A protein surface that mixes exposed hydrocarbon with polar groups sets an antibody two tasks: it must cover the greasy side chains, and it must replace the hydrogen bonds to water that the polar ones give up. The target here, a tetratricopeptide repeat protein from Hortaea werneckii, offered such a surface, with leucines and aromatic rings lying among histidines and glutamates on helices and their connecting loops. All structures and binding effects described here were predicted by computer; none was measured in a laboratory.

Target sequence: MPSFLNPHPFRTSTTPKKSPPQQPPKLSSAHIDLWEHAALLYHHFEWHSAIETFQHLFHTLPTSSAEARTRCLLNAGIIQARLGDYALAAQTLEDAARTDAD

Starting antibody Fv: VH: QVHLVQSGAEVKKPGASVKVSCKASGYTFTDDLVHWVRQAPGQRLEWMGWILPSSGSTRYSQKFQDRVTITRDTSASTAYMELSSLRSEDTAVYYCALQIVDSDGKVLTIWGQGTMVTVSS VL: DIVMTQSPDSLAVSLGERATINCKSSQNLFFFGENKSALAWYQQKPGQPPKLLFYWASTRASGVPDRFSGSGSGTDFTLTISSLQAEDVAVYYCHQGWNDPRTFGGGTKVEIK

Predicted structure:
């Protein structure tokens, strides 16, 4: 069941990037740790805590990390739907769509 | 194979603190939840909280949140539960429990032997 | 908090006869994504920690004899021992894994009649 979550969007490679300044920011190790924490909570059926952790990560990520922020809300919404909270899931997924458009 | 060994019985006075240890033998846990559950004599089991050893993240029952601290030492495969401001109603057997969930979603729960904590004046 | 109510509080059953233990939750425990209810059964003998019998209401834990069965969904659950053995004398607890704080039923003491 943990395989239903969307993976985080960033590479974990240590290969140095030669990139222009406008390149989307890479997730920090703290953000990756929070992501993996939420996935482990989901794996252990702590689904309400997993939702809270993805929502927290969404709020701590910089707004320039639109893909990562969108995936946080997608995962929160997926878990809400799996709990049967369909109205709440629909709102969360709508928020994800709004984040992606940005 | 894998078992949990808890620290020995404790006798405490009201207002003191107790710290109970829970060591995993024959295995190092990191990604499995360690729960703490207590049982007062003749009463039902009561969940206190959990820790995820890899991150150190905890969740506490609201009833205990202001008095309980759950920690771990991953290098020693040991979890700890500390309960402060003890009262006589905290007299109970305190258990740690390791919840292992495999890749197929199959659940195995391993319990420590329990630690009796007696709070009396 | 989700309240778990067990009935009966105690049960005396002759050896080889059926024992039936009921558990009711104050909230629906059904996980639509799992198509299963977050309900576990534990057996506890005096001086021992609890032993897991079932999770997801009806999924048998390792080493649990075939005479035990778990059933039910949503809010109403049953543990059945089809032919009571002497070693089955214990207190049985239901437990919800739906949300924190995870809560236990009051227990059902099973004795030989």
């Amino acid at each position: 069941m943990p395989s239903f979550l969307n993976p985080h969007p960033f590479r974990t490679s240590t290969t140095p990037k030669k990139s222009p300044p406008q390149q989307p920011p890479k997730l920090s190790s703290a953000h990756i740790d929070l992501w993996e924490h939420a996935a482990l909570l989901y794996h252990h059926f702590e689904w309400h805590s997993a939702i809270e952790t993805f929502q927290h990560l969404f709020h701590t990520l910089p707004t320039s990390s639109a893909e990562a922020r969108t995936r946080c809300l997608l995962n929160a919404g997926i878990i809400q739907a799996r709990l049967g909270d369909y109205a709440l899931a629909a709102q969360t997924l709508e928020d994800a769509a709004r984040t992606d458009a940005d | 194979q894998v078992h949990l060994v808890q620290s020995g019985a404790e006798v405490k006075k009201p207002g003191a603190s107790v710290k109970v240890s829970c060591k995993a033998s024959g295995y190092t846990f990191t990604d499995d939840l360690v729960h703490w559950v207590r049982q007062a004599p003749g009463q039902r089991l009561e969940w206190m909280g959990w820790i995820l050893p890899s991150s150190g993240s905890t969740r506490y029952s609201q009833k205990f949140q202001d008095r309980v601290t759950i920690t771990r030492d991953t290098s020693a495969s040991t979890a700890y539960m500390e309960l402060s401001s003890l009262r006589s109603e905290d007299t109970a057997v305190y258990y740690c429990a390791l919840q292992i969930v495999d890749s197929d979603g199959k659940v195995l729960t391993i319990w420590g032997q329990g630690t009796m904590v007696t709070v009396s004046s | 908090d989700i309240v778990m109510t067990q009935s009966p509080d105690s049960l005396a059953v002759s050896l080889g006869e059926r024992a039936t233990i009921n558990c009711k939750s104050s909230q629906n425990l059904f996980f639509f994504g799992e198509n299963k209810s977050a309900l576990a059964w534990y057996q506890q003998k005096p001086g021992q920690p609890p032993k897991l019998l079932f999770y997801w209401a009806s999924t048998r834990a390792s080493g649990v004899p075939d005479r035990f069965s778990g059933s039910g969904s949503g809010t109403d659950f049953t543990l059945t021992i089809s032919s009571l053995q002497a070693e089955d004398v214990a207190v049985y607890y239901c437990h919800q894994g739906w949300n924190d704080p995870r809560t236990f039923g009051g227990g059902t003491k099973v004795e030989i009649k």

HC and LC denote the antibody's heavy and light chains, each numbered sequentially. Every trial was compared with the parent sequence, the best design up to that point.

Trial 1 made the change LC Gly33→Trp in CDR-L1, where the glycine formed a backbone-to-backbone hydrogen bond with target Arg82. The variant was predicted to bind more weakly. No reliable complex emerged, perhaps because a loop lying so close to the target had little room for a side chain.

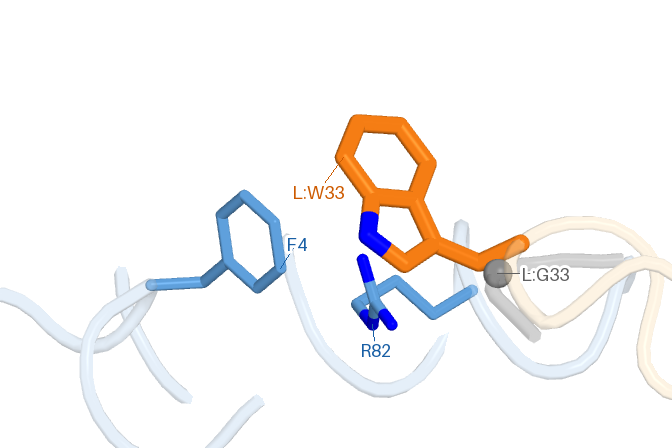
LC Gly33→Trp, overlaid on the parent pose near target Phe4 and Arg82, with the old residue gray, the new one orange and the target's residues blue. Each close-up shows one of several predicted models, with close polar atoms joined by dashes; only those that persist from model to model count as bonds in the text.

Trial 2 combined HC Asp32→Glu/Asp102→Ile with LC Gly33→Arg. HC Asp32 had hydrogen-bonded to target His44, HC Asp102 had grazed target His43, and the glycine had bonded to target Arg82. The set was predicted to impair binding. Its position on the target was uncertain, and although the glycine had again been replaced, no single change could be blamed.

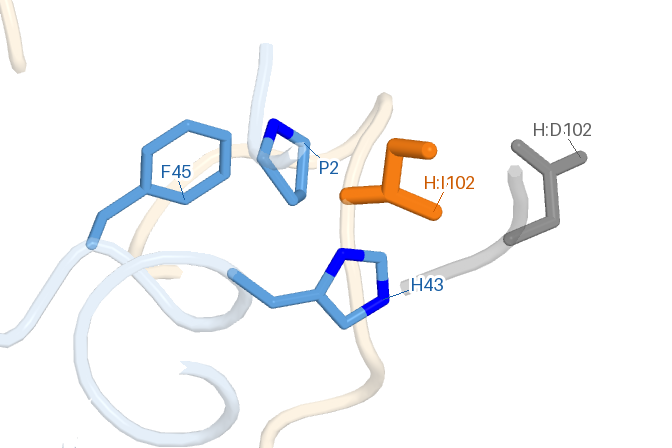
HC Asp102→Ile, overlaid on the parent pose near target Pro2, His43 and Phe45.

Trial 3 introduced HC Ser54→Arg with LC Phe32→Tyr/Trp98→Tyr. The serine had brushed target Leu40. The phenylalanine had rested on target Gly84 and shared a backbone hydrogen bond with Arg82, while the tryptophan had touched target Leu83 and His48, bonding to the latter through its backbone. This variant was predicted to bind more tightly and became the parent sequence. LC Tyr32 kept the earlier contacts, LC Tyr98 kept only Leu83, and HC Arg54 still only brushed Leu40. The contacts did not explain the gain, whose credit belonged to the three changes jointly.

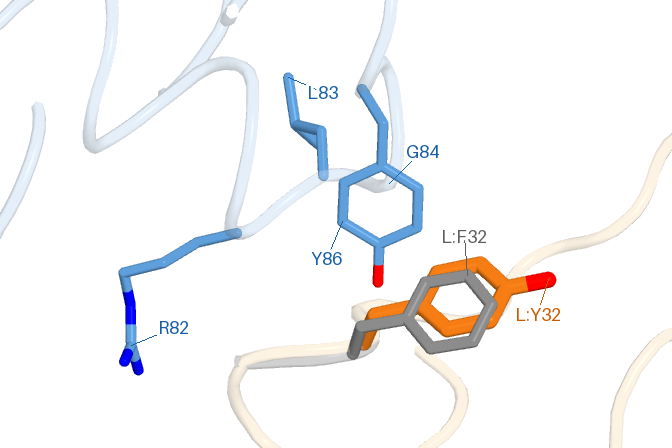
LC Phe32→Tyr beside target Arg82, Leu83, Gly84 and Tyr86.

Trial 4 tested HC Gln99→Asn in CDR-H3, where the glutamine hydrogen-bonded to the backbone of target His44. The change was predicted to be severely damaging, and left no dependable binding geometry. Asparagine carries the same amide on a chain one carbon shorter, so it probably could not reach its partner.

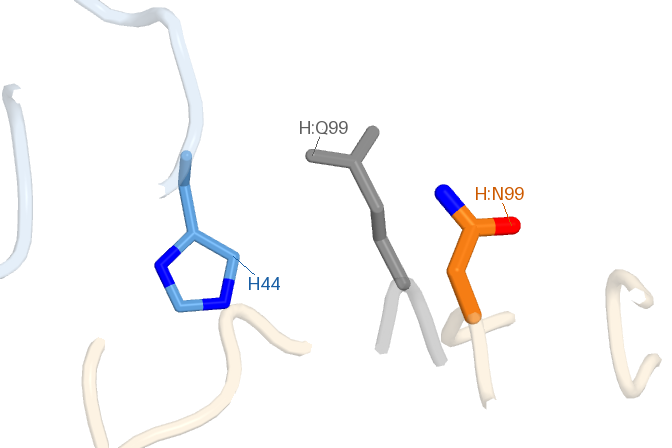
HC Gln99→Asn, overlaid on the parent pose near target His44.

Trial 5 joined HC Leu52→Thr to LC Phe31→Ser/Tyr98→Ser. The leucine had covered target His37 and Leu40, the phenylalanine target Phe45, Trp47 and Leu83, and the tyrosine target Leu83. The variant was predicted to bind far more weakly and could not be placed with confidence. Trading three large side chains for small polar ones probably removed too much nonpolar contact, though their separate shares were unknown.

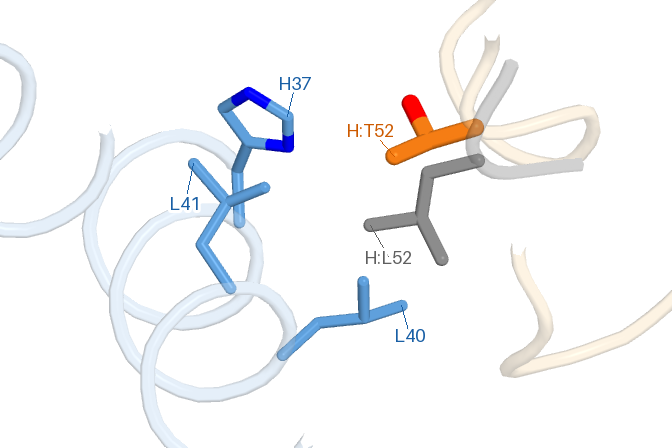
HC Leu52→Thr beside target His37, Leu40 and Leu41.

In trial 6, HC Leu33→Arg replaced a CDR-H1 side chain that lay against target His44. This was predicted to impair binding greatly. Without a trustworthy model of the complex, the likeliest explanation was that a long, charged group fitted poorly where leucine had covered the histidine ring.

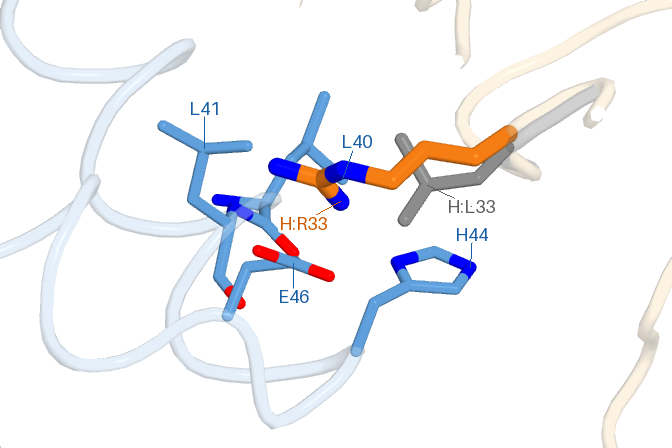
HC Leu33→Arg, overlaid on the parent pose near target Leu40, Leu41, His44 and Glu46.

Trial 7 removed a hydroxyl through HC Ser55→Ala in CDR-H2, where the serine by then made only glancing contact with target His37. The change was predicted to be advantageous and was carried forward. Alanine made no lasting contact, while target His44 gained a hydrogen bond from HC Gln99 and lost one from HC Asp32. The hydroxyl was apparently dispensable, and the benefit may have been indirect.

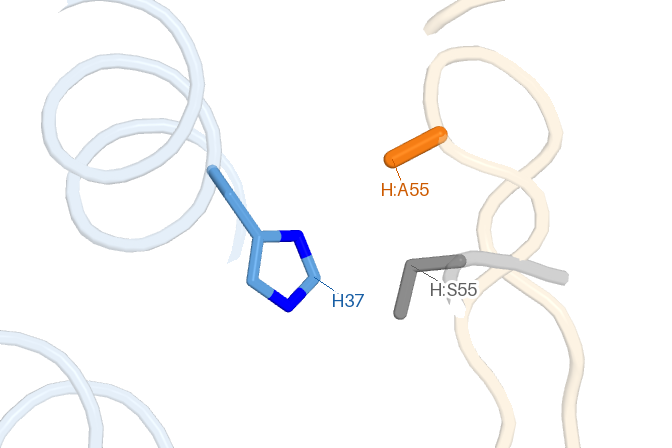
HC Ser55→Ala beside target His37.

Trial 8 added a methyl group with LC Gly33→Ala, at a residue whose backbone then made two hydrogen bonds to target Arg82. Binding was predicted to be much weaker. Alanine kept the backbone-to-backbone bond and pressed against Arg82, but the other bond disappeared, the antibody shifted, and LC Glu34 left target Trp47. As with the larger replacements, the loop may have needed glycine's small size or conformational freedom.

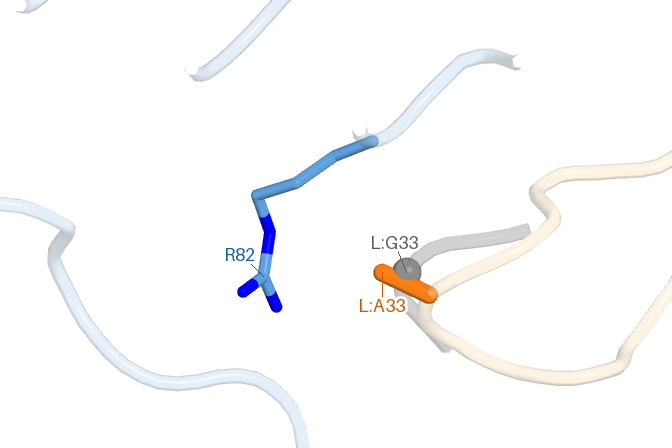
LC Gly33→Ala beside target Arg82.

Trial 9 brought together HC Leu33→Ile/Leu52→Asn and LC Tyr32→Lys. HC Leu33 had touched target His44, and HC Leu52 target His37, Leu40 and Leu41. The tyrosine had lain over target Leu83 and Gly84, its backbone bonded to that of Arg82. The combination was predicted to be highly damaging and yielded no convincing complex. Lost nonpolar cover, altered branching and a positive charge near Arg82 were all possible causes.

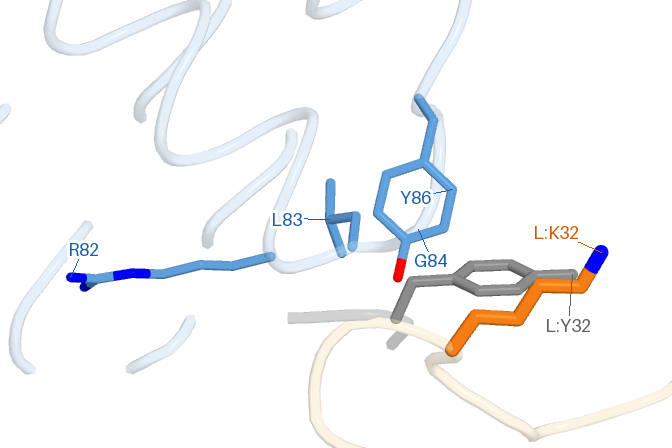
LC Tyr32→Lys beside target Arg82, Leu83, Gly84 and Tyr86.

Trial 10 made the change HC Arg54→Tyr, where arginine only skimmed target Leu40. It was predicted to be tolerated, with binding about the same, so the parent sequence stayed. Tyrosine hydrogen-bonded to target Asp33 and lay against that residue, Glu36 and Leu40, while HC Asp32 gained contact with target His44. At this apparently peripheral position, the new contacts may only have repaid the cost of displacing water.

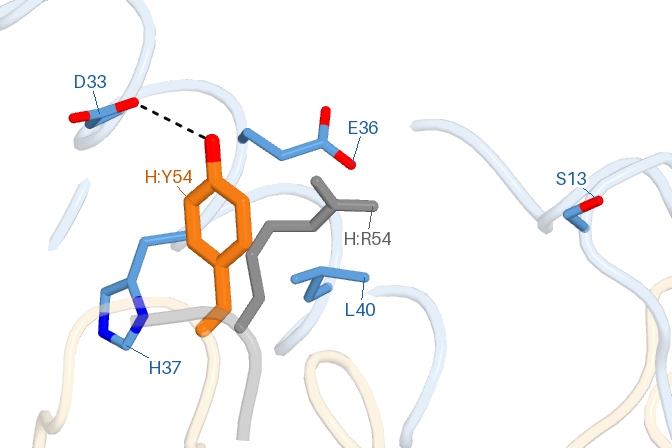
HC Arg54→Tyr among target Ser13, Asp33, Glu36, His37 and Leu40.

Trial 11 returned to the leucine lying against target His44, with HC Leu33→Glu. The variant was predicted to bind much more weakly, and its orientation remained unresolved. Repulsion from nearby target Glu46 was possible, but since arginine had also fared badly, a need for uncharged, nonpolar packing better fitted both results.

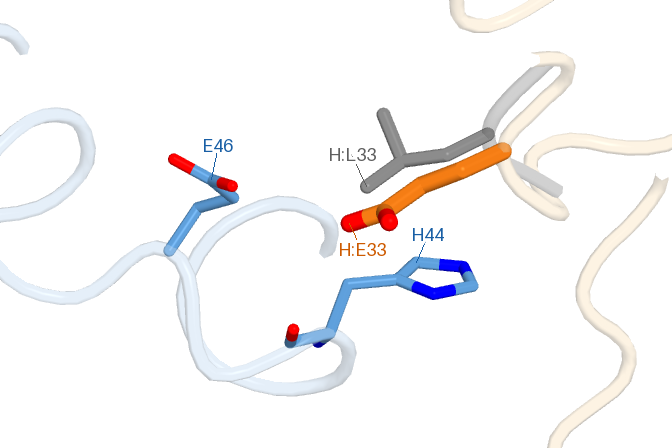
HC Leu33→Glu, overlaid on the parent pose near target His44 and Glu46.

Trial 12 tested LC Gly97→Leu in CDR-L3, where glycine scarcely reached target Phe45. The change was predicted to improve binding greatly and entered the parent sequence. Leucine settled against the phenyl ring, probably filling space and shielding it from water. The antibody also shifted: HC Asp32 regained its hydrogen bond to target His44, and HC Gln99 nestled against that histidine, now bonding to it through the glutamine's backbone instead of its side chain. LC Gly33 lost its backbone-to-backbone bond to target Arg82, and LC Glu34 its contact with target Trp47.

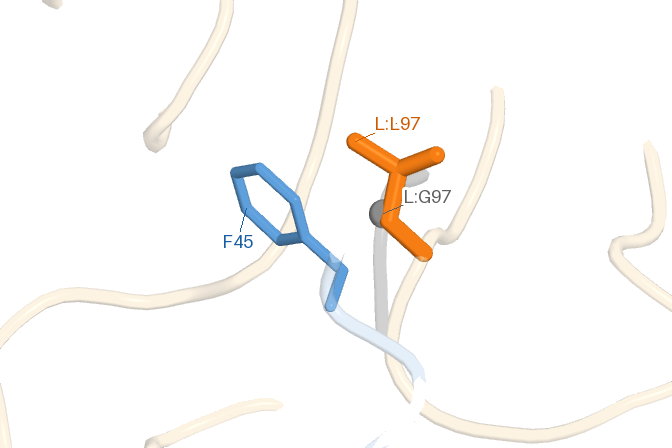
LC Gly97→Leu beside target Phe45.

Trial 13 introduced HC Asp102→His, at a residue whose backbone hydrogen-bonded to target His43. The predicted effect was neutral, and the aspartate was retained. Histidine found no steady partner, and the bonds from HC Val101 to target His43 and from HC Gln99 to the target His44 backbone were lost. The contacts did not explain why this cost so little.

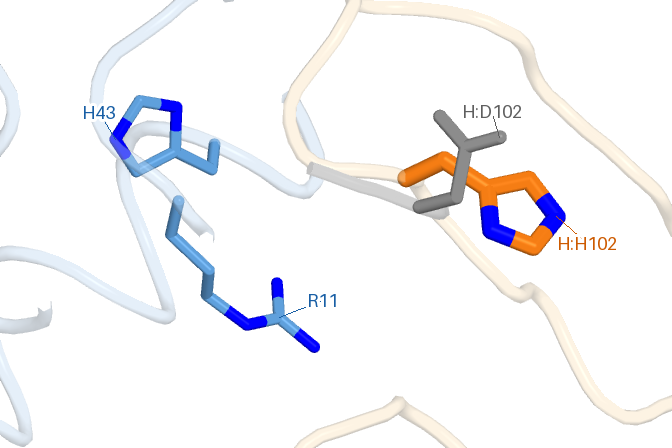
HC Asp102→His beside target Arg11 and His43.

Trial 14 enlarged a side chain touching target Trp47, through LC Ala38→Leu. This was predicted to be very damaging. Leucine still met Trp47, and the heavy chain gained contacts with target Phe45 and Glu46. Target His44, however, lost its bond to HC Asp32 and its close packing with HC Gln99, whose side chain took over the bond from its backbone. Extra bulk in an already filled space probably disturbed the neighboring fit.

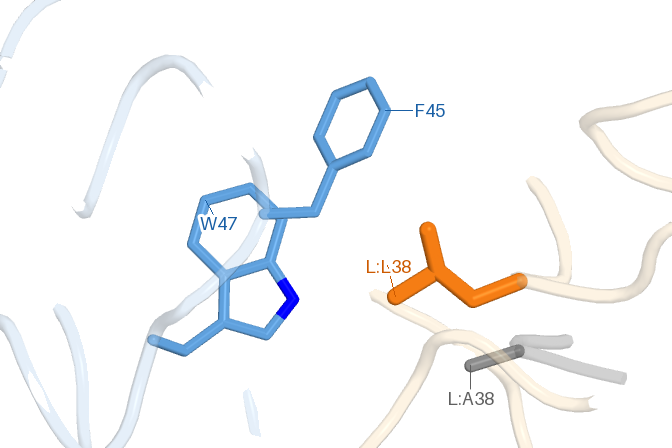
LC Ala38→Leu beside target Phe45 and Trp47.

Trial 15 made the change HC Asp104→Pro, at a CDR-H3 residue with no persistent target contact. The variant was predicted to bind far more weakly. Proline grazed target Phe45, and the antibody moved, gaining contacts with target His8 but losing those of HC Asp32 with target His44 and HC Trp50 with target Glu46. Proline's constrained backbone may have reshaped the loop.

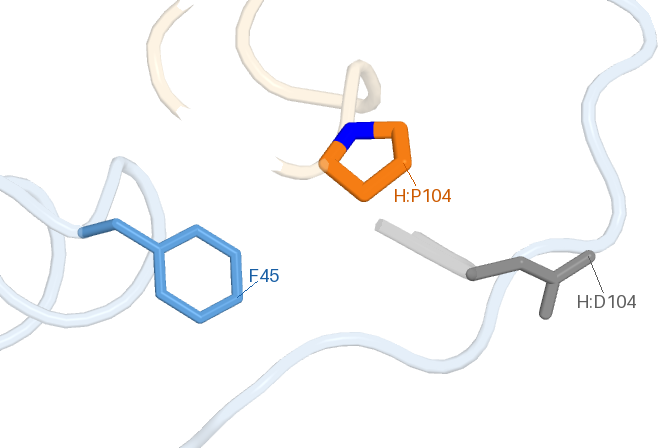
HC Asp104→Pro near target Phe45, with the parent antibody overlaid on the new pose.

Trial 16 combined HC Leu33→Pro/Ser103→Gly with LC Leu97→Gly. The two leucines had contacted target His44 and Phe45, respectively, and the serine had brushed target His43. Together the changes were predicted to impair binding severely. HC Pro33 still touched His44, but LC Gly97 made no lasting contact. The shifted antibody picked up target Thr15 and Lys17 while losing the contacts of HC Trp50 with target Glu46 and HC Leu52 with target Leu40. Undoing the change from trial 12 probably contributed, although the other two could have too.

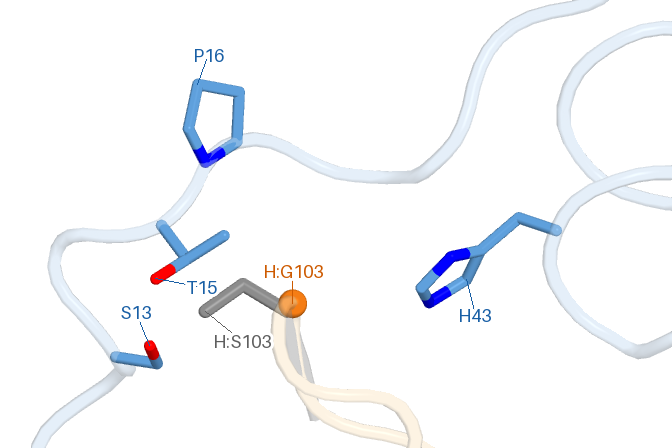
HC Ser103→Gly near target Ser13, Thr15, Pro16 and His43, with the parent antibody overlaid on the new pose.

The best design was that of trial 12, carrying HC Ser54→Arg/Ser55→Ala and LC Phe32→Tyr/Gly97→Leu/Trp98→Tyr. It had a confidently modelled interface and was predicted to bind far more tightly than the starting antibody.

Final sequence: VH: QVHLVQSGAEVKKPGASVKVSCKASGYTFTDDLVHWVRQAPGQRLEWMGWILPRAGSTRYSQKFQDRVTITRDTSASTAYMELSSLRSEDTAVYYCALQIVDSDGKVLTIWGQGTMVTVSS VL: DIVMTQSPDSLAVSLGERATINCKSSQNLFFYGENKSALAWYQQKPGQPPKLLFYWASTRASGVPDRFSGSGSGTDFTLTISSLQAEDVAVYYCHQLYNDPRTFGGGTKVEIK

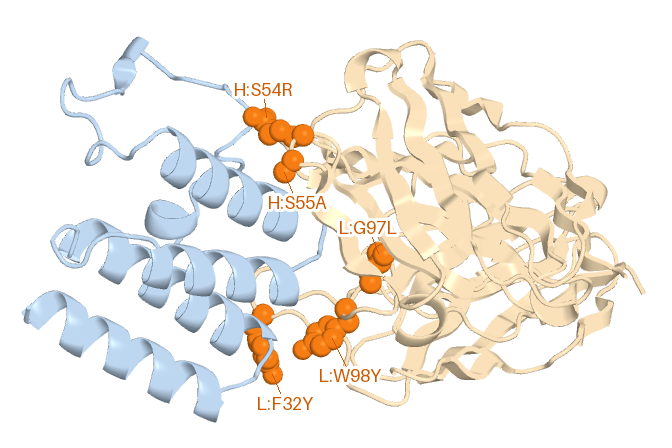
The whole final complex, with the target pale blue, the antibody pale orange and the side chains that differ from the start as orange spheres.

The predictions favored an interface centered on target His44, Phe45 and Trp47, with side chains sized to the available space. His44 was best served by nonpolar HC Leu33, the reach of HC Gln99 and a hydrogen bond from HC Asp32. Phe45 favored leucine at LC 97, whereas Trp47 favored a small alanine at LC 38. Around them, the best model placed HC Trp50 and Leu52 over target Leu41 and Leu40, and aromatic LC Phe31, Tyr32 and Tyr98 around target Arg82, Leu83 and Gly84. It also paired HC Arg54, HC Arg59 and LC Arg102 with target Glu36, Glu52 and Glu46, respectively, though HC 54 accepted tyrosine equally well. Alanine was preferred to serine at HC 55. The predictions argued against charge at HC 33, a shorter amide at HC 99, replacing glycine at LC 33, added bulk at LC 38, proline at HC 104, and making several of the large nonpolar contact residues polar at once.